The binder covers a patch of Immunity protein 53, from Actinomycetes, built from β-strands, their neighboring loops and a short stretch of helix. Acidic side chains are plentiful on this surface, interspersed with aromatic and aliphatic ones. The binder is a helical miniprotein of 66 residues.

Target sequence: MTSNGAEATEQGWDAPWYRVRTERFQASFLPSADEPLDAVCNVDVEVRLTADESRWSATVFTLAEVERLMEKDSRTGESLSGRYFWCSDGLIVRDAGIDNITNVLTGLLDCGDFTQVLQRLDDD

Starting binder: MTEEELEYFLRKFERYGGNPAAFFRHMTDRYSVEFLYRFFYRLVAAGLVSEEVLEEFEEYYERHVQ

This is the structural model for those sequences.
């Protein structure tokens, strides 16, 4: 039986980061200062895995936020006036919020897809 | 801006090294202009990017700011 996702053992602000720690990772988010954590829909995250201290990144979007950005591009001309969306470390989630994103990260570890989905941060 | 934050964004900038406009879009879609100027000024002052990168950002921002 798999759990209902990993439970955060600790979370809180370490400004400018909002950090979530579980037994298997620490996720460090850079949310907008004006955005409620439950509504976060476009956020940088760095994940440090406990097992080997490796660091990984994603830029997390909700599907609605991608649509909003593509509409914006249609007005500015970027990305062929919004005909495509691309982000090299992009990860689309269905629902907003830091808690949801944390559950997705946990699930990616549980199913073994984490290292294919997130991009490793190499210092060299 | 903290050193950890600066390091994170520098690594992200380097991943967009062949396409700086994609990085500028990433940053302007989610961070304030005040934050972005502090970030780029820090990078230039530290010698991590040239002043030309700051000029390119300024042109991007003027062109795409709503």
């Amino acid at each position: 039986m798999t759990s209902n996702g990993a439970e955060a053992t600790e979370q809180g602000w370490d400004a400018p980061w909002y950090r979530v720690r579980t037994e298997r990772f620490q996720a460090s988010f850079l949310p907008s200062a004006d955005e409620p954590l439950d509504a976060v829909c476009n956020v940088d995250v760095e994940v440090r895995l406990t097992a080997d201290e490796s660091r990984w990144s994603a830029t997390v979007f909700t599907l609605a936020e991608v649509e909003r950005l593509m509409e914006k591009d249609s007005r500015t001309g970027e990305s062929l006036s919004g005909r495509y969306f691309w982000c090299s470390d992009g990860l689309i989630v269905r629902d907003a919020g830091i808690d949801n994103i944390t559950n997705v990260l946990t699930g990616l570890l549980d199913c073994g897809d984490f290292t294919q989905v997130l991009q490793r941060l190499d210092d060299d | 801006m903290t050193e950890e934050e600066l390091e994170y964004f520098l690594r992200k900038f380097e991943r967009y090294g062949g396409n700086p406009a994609a990085f500028f879009r990433h940053m302007t879609d989610r961070y304030s202009v005040e934050f972005l100027y502090r970030f780029f000024y820090r990078l230039v002052a530290a010698g991590l990017v040239s002043e030309e990168v700051l000029e390119e950002f300024e042109e991007y921002y003027e062109r795409h700011v709503q």

At the outset, the binder's first helix lies across target residues W17, L30, D44 and E46, while its second reaches target L69, K72 and D73. All structures, and all gains or losses in binding, are computed rather than measured. Each candidate is made from the best design so far, called the parent, and is compared with it.

The first candidate, Y8K, underperforms in silico. In the parent, this first-helix tyrosine rests against target W17, L30, D44 and E46 and forms a hydrogen bond with D44. Lysine might seem a natural partner for those acids, but the mutant cannot be placed reliably on the target, so the cause of the loss is unclear.

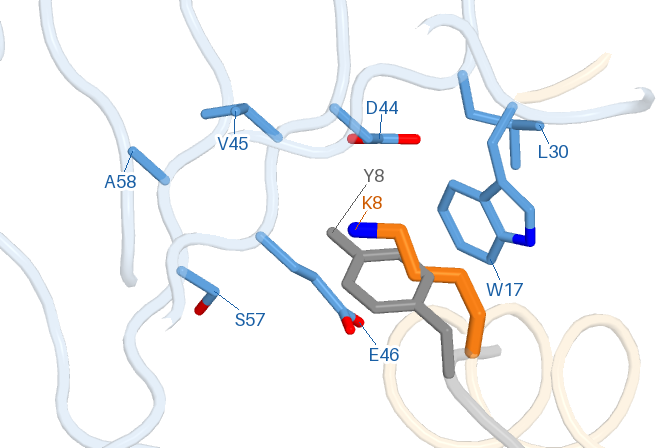
Y8K near target W17, L30, D44 and E46, with the old side chain gray, the new one orange and target residues blue. These views use one predicted model apiece and draw its polar contacts as dashes; the text goes by what most predictions agree on, which may be fewer bonds.

Y8R, at the same position, is predicted to be neutral, and tyrosine stays. Arginine shares lysine's charge, so charge alone does not account for the previous result. Its flat guanidinium group may partly substitute for a ring, although this complex is also too uncertain to show contacts.

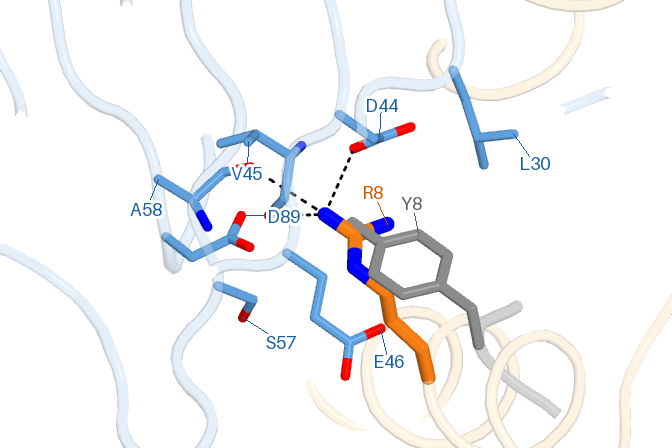
Y8R beside target L30, D44, E46 and D89.

Combining Y8V with D29E leaves the prediction about level, and neither is kept. Valine removes the ring, while glutamate lengthens a second-helix side chain that touches target L69 and pairs with target K72. Without a dependable model, two harmless changes cannot be told from two that cancel.

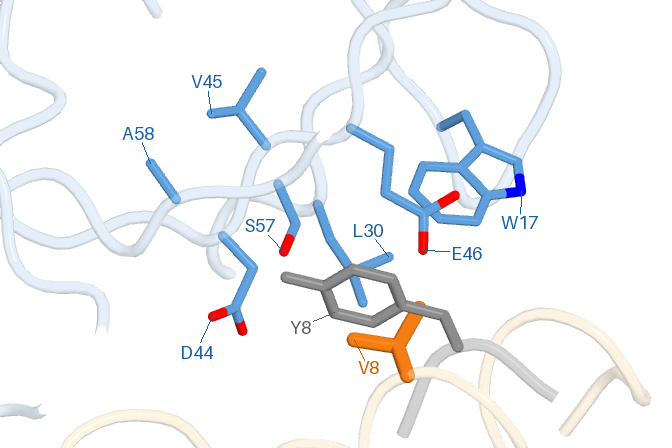
Y8V among target W17, L30, D44 and E46.

R30A makes little computed difference and is set aside. The arginine, at the end of the second helix, lies against target N42 and hydrogen-bonds to its side chain and backbone. Alanine gives this up, but its own backbone bonds to target S32. The N42 contacts appear dispensable in this parent.

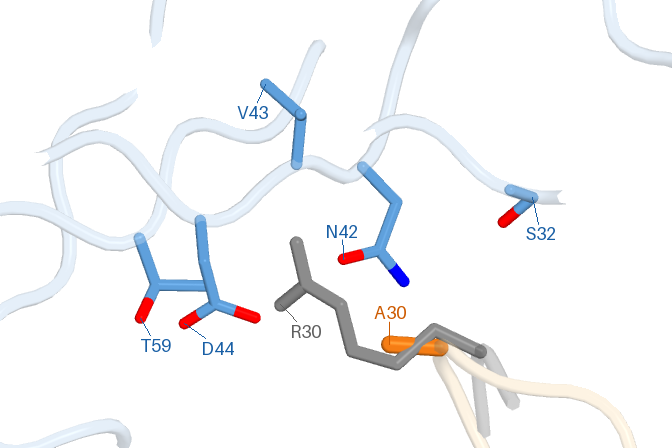
R30A with target S32, N42, V43 and D44.

In the third helix, V33A is predicted to be neutral, so the parent stands. The valine has no persistent contact with the target, and the alanine variant has no trustworthy placement from which to learn more.

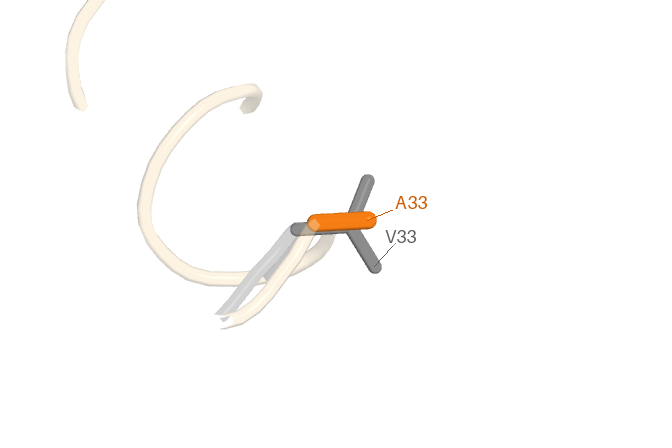
V33A, with no target residue near enough to draw.

The Y8L candidate comes out even with the parent in the prediction and is not adopted. Leucine still meets target W17, D44 and E46, but loses the contact with L30 and the hydrogen bond to D44. Binder H26 also lets go of target D44 and T59. An aliphatic side chain seems adequate at position 8, which suggests that the tyrosine hydroxyl is not essential.

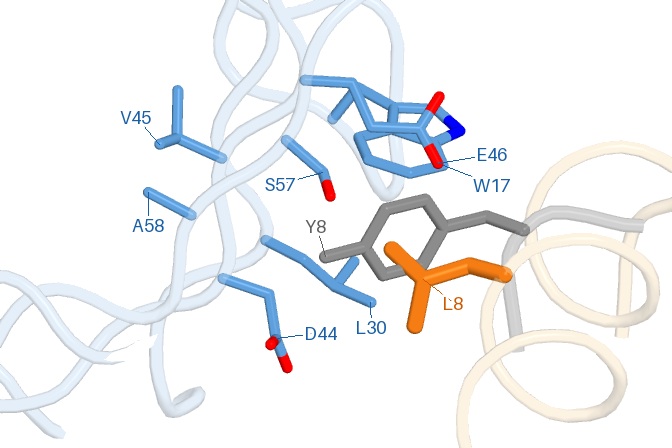
Y8L amid target W17, L30, D44 and E46.

E5L outperforms the parent in silico. The glutamate, early in the first helix, touches only target P16, whereas leucine reaches W17 and L30 as well. These residues form a nonpolar patch, which leucine can probably cover without the cost of stripping water from a carboxylate. This candidate becomes the parent.

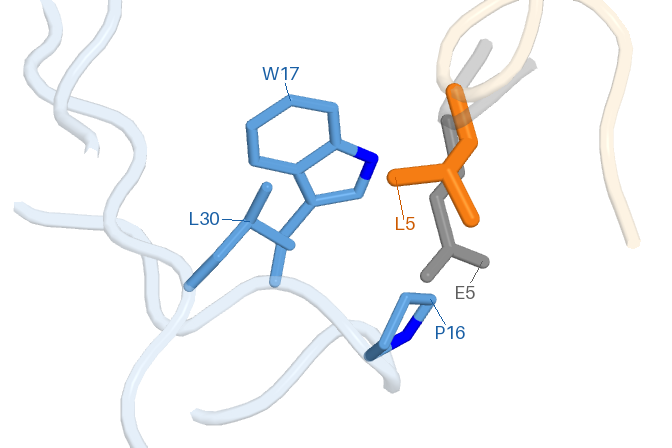
E5L facing target P16, W17 and L30.

Together, T2M, E4M and K12R are computed to be unfavorable and are dropped. Binder M2 finds no lasting partner. Binder M4 only grazes target W17 and R19, where glutamate lay against the first and formed a salt bridge with the second. Arginine at position 12 preserves lysine's links to target T59 and D89 but not its salt bridge to D44. The lost ion pairs are a plausible cause, though no single mutation can be blamed.

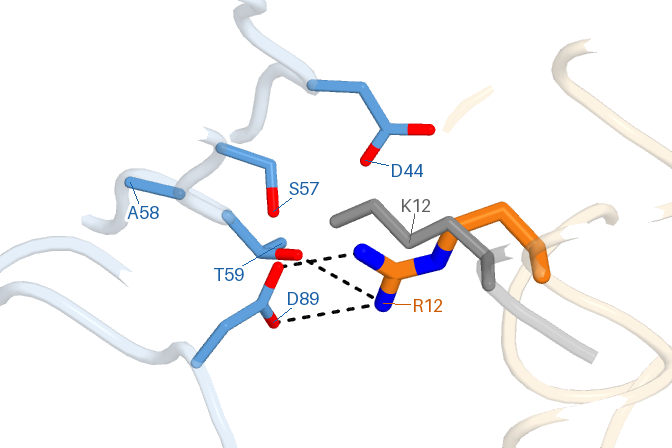
K12R near target D44, T59 and D89.

R15L is predicted to be beneficial and is carried forward. The arginine hydrogen-bonds to target S57 and Q119 and pairs with D89; leucine instead nestles against D89, Q119 and L121. Meanwhile binder K12 gains hydrogen bonds to target S57 and the backbone of A58. Added nonpolar contact and a better-seated lysine may together outweigh the missing salt bridge.

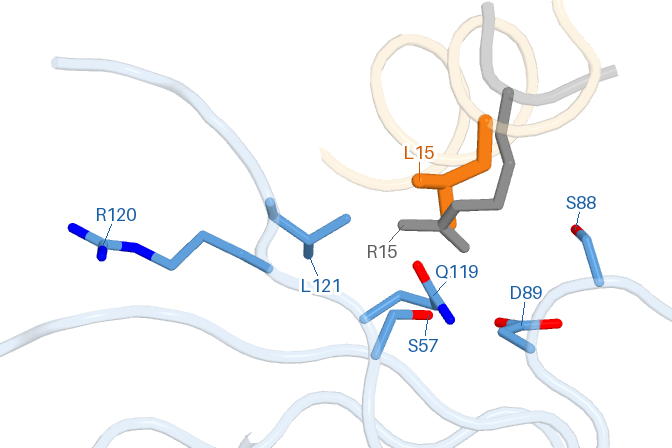
R15L with target S57, D89, Q119 and L121.

The candidate bearing F9T, K12V and D29R falls far behind in the prediction and is discarded. In the parent, binder F9 covers target L30, binder K12 bridges target D44 and D89, and binder D29 pairs with target K72. Valine cannot supply lysine's polar network, and arginine would bring a positive charge toward K72. Either could matter, but the changes are confounded and no reliable complex emerges.

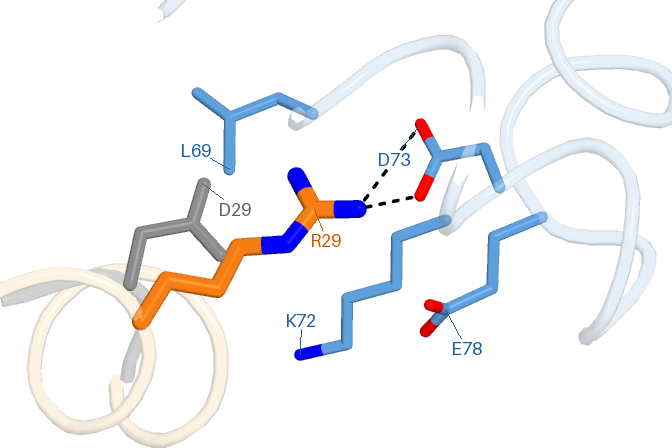
D29R near target L69, K72, D73 and E78.

E7D has essentially no effect on predicted binding and is not retained. The shorter acid maintains glutamate's salt bridge to target R55. Elsewhere, binder Y8 gains a hydrogen bond to target D44 and binder K12 loses its bond to target A58, among shifts that bring no net advantage.

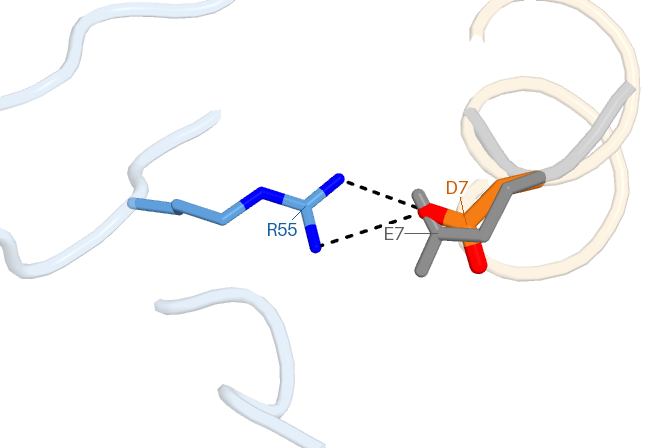
E7D beside target R55.

With E7R and Y8F together, the design comes out ahead in the prediction and becomes the parent. Arginine abandons the salt bridge to target R55 and just brushes D124. Phenylalanine keeps tyrosine's packing against target W17, L30, D44, E46 and L121 and adds V45. A ring without a hydroxyl may settle more closely, and arginine may suit the acidic surroundings, but neither mutation is tested alone.

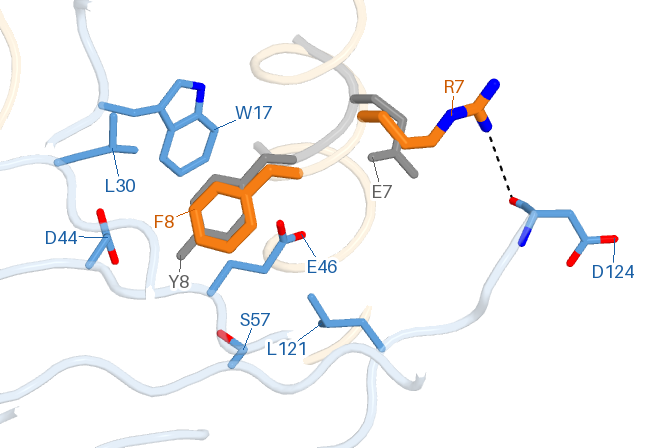
Y8F and E7R with target W17, L30, D44, E46, L121 and D124.

H26N is predicted to be strongly deleterious, and histidine stays. From the second helix, the histidine hydrogen-bonds to target D44 and leans on T59, whereas asparagine makes only glancing contact with W86. Binder F8 also loses touch with target V45 and L121. Asparagine can form hydrogen bonds too, but it probably lacks the reach and ring surface that this site calls for.

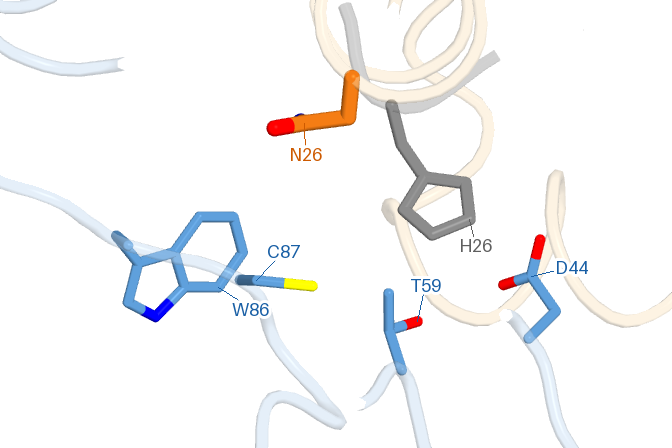
H26N among target D44, T59, W86 and C87.

D29N underperforms by a wide margin in silico and is not kept. The salt bridge to target K72 becomes a hydrogen bond, and the amide picks up contact with target L69. Binder F8 again slips from target V45 and L121. Losing the ion pair may be costly in this particular parent, but these modest changes do not readily explain so large a drop.

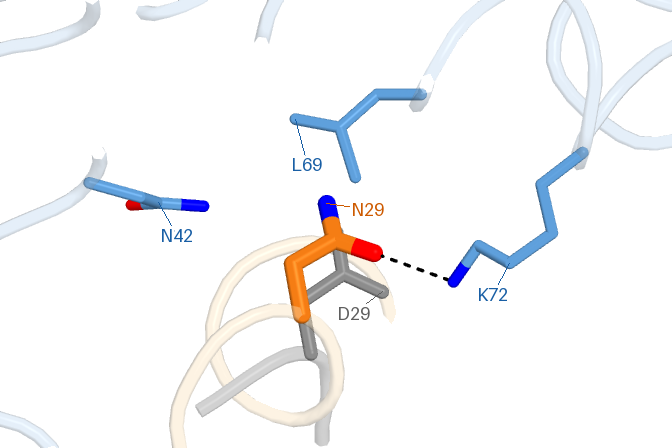
D29N near target N42, L69 and K72.

The combination of E3K, R11Q and H26N is computed to be unfavorable, leaving the parent in place. Position 3 has no regular contact with the target in either form. Glutamine at position 11 retains arginine's contacts with target L121 and the D122 backbone and adds a hydrogen bond to R55. Binder N26 again forfeits target D44 and T59, merely skimming F61, W86 and C87. Given its effect alone, H26N is the likeliest liability.

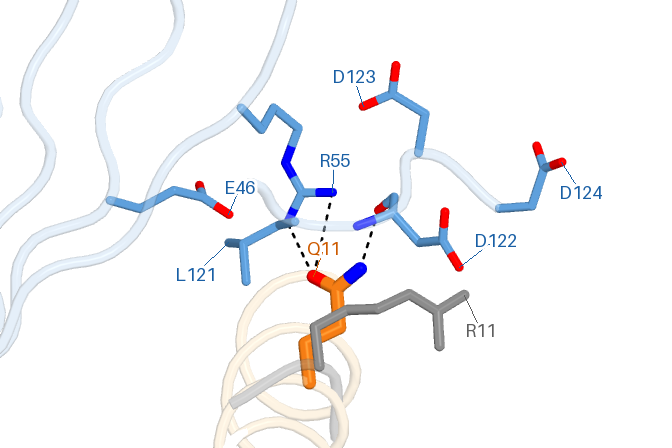
R11Q with target E46, R55, L121 and D122.

F9L, R11Q and D29N jointly outperform the parent in silico, and all three are carried forward. Leucine only lightly touches target L30 and D44, where phenylalanine sat against L30. Binder Q11 again bonds to target R55, putting a neutral partner beside that positive charge, and binder N29 meets target L69 and bonds to K72. Binder A22 gains contact with target W86, while binder R30 moves from target N42 to S32 and the L30 backbone. Because D29N alone is so damaging in the prediction, its effect seems to depend on its companions; which mutation supplies the gain is unresolved.

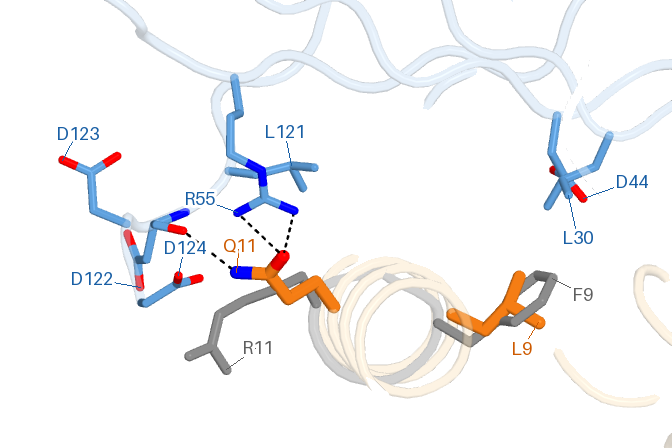
R11Q and F9L with target L30, D44, R55, L121 and D122.

P20T is computed to be favorable and joins the parent. Neither proline nor threonine at this second-helix position makes sustained contact with the target. Binder H26, however, leaves target D44 and T59 to lie against F61 and F85 and hydrogen-bond to the backbone of W86. The benefit is presumably indirect, with removal of the rigid proline letting the helix adjust its seat.

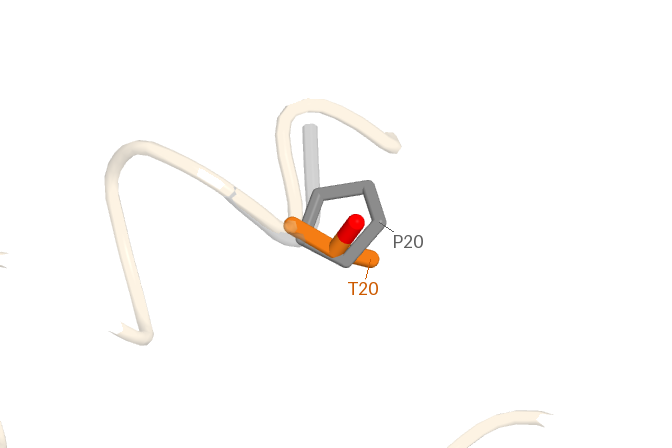
P20T, with no target residue within drawing distance.

E4Y comes out behind in the prediction, so glutamate remains. Tyrosine keeps the contact with target W17, removes a charge repulsion with E46 and hydrogen-bonds to E46 and R48, but it sacrifices the salt bridge to R19. Binder H26 also reverts from target F61, F85 and W86 to D44 and T59. The new hydrogen bonds apparently do not repay these changes.

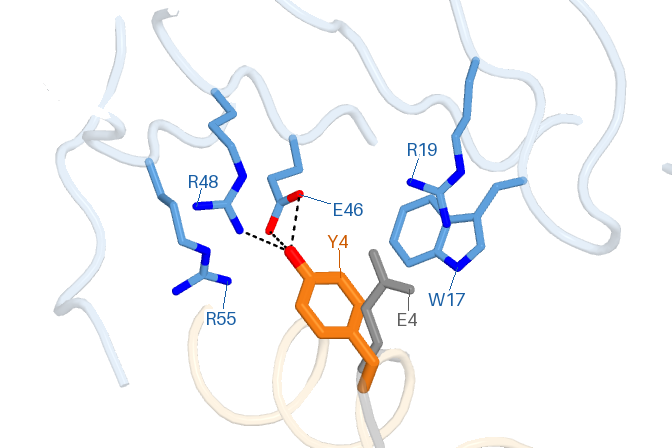
E4Y beside target W17, R19, E46 and R48.

The best design overall is the P20T candidate, which is predicted to far outperform the start and has a confidently modelled interface. It carries E5L, E7R, Y8F, F9L, R11Q, R15L, P20T and D29N.

Final binder: MTEELLRFLLQKFELYGGNTAAFFRHMTNRYSVEFLYRFFYRLVAAGLVSEEVLEEFEEYYERHVQ

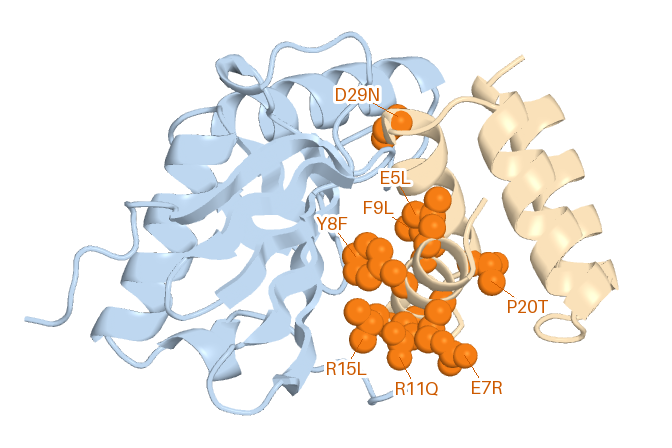
The final complex, with the target pale blue, the binder pale orange and side chains that differ from the start as orange spheres.

On this target, the predictions favor a first helix that combines nonpolar packing with well-placed charges. Binder L5 covers target W17 and L30, binder F8 lies over the adjoining strand surface, and binder L15 rests by target D89 and Q119. Position 8 tolerates several side chains, though lysine is disfavored. Among polar residues, the favored designs keep binder K12 between target D44 and D89 and binder E4 opposite target R19, and the best has glutamine at position 11 facing target R55.

On the second helix, the predictions favor histidine at position 26, near target F61, F85 and W86, and threonine over proline at position 20. Position 29 is best kept as a partner for target K72, with asparagine succeeding only alongside F9L and R11Q. The computed results argue against shortening binder H26 to asparagine, neutralizing binder D29 in isolation or giving up the acid at position 4, and, less cleanly, against replacing binder K12 or putting a positive charge at position 29.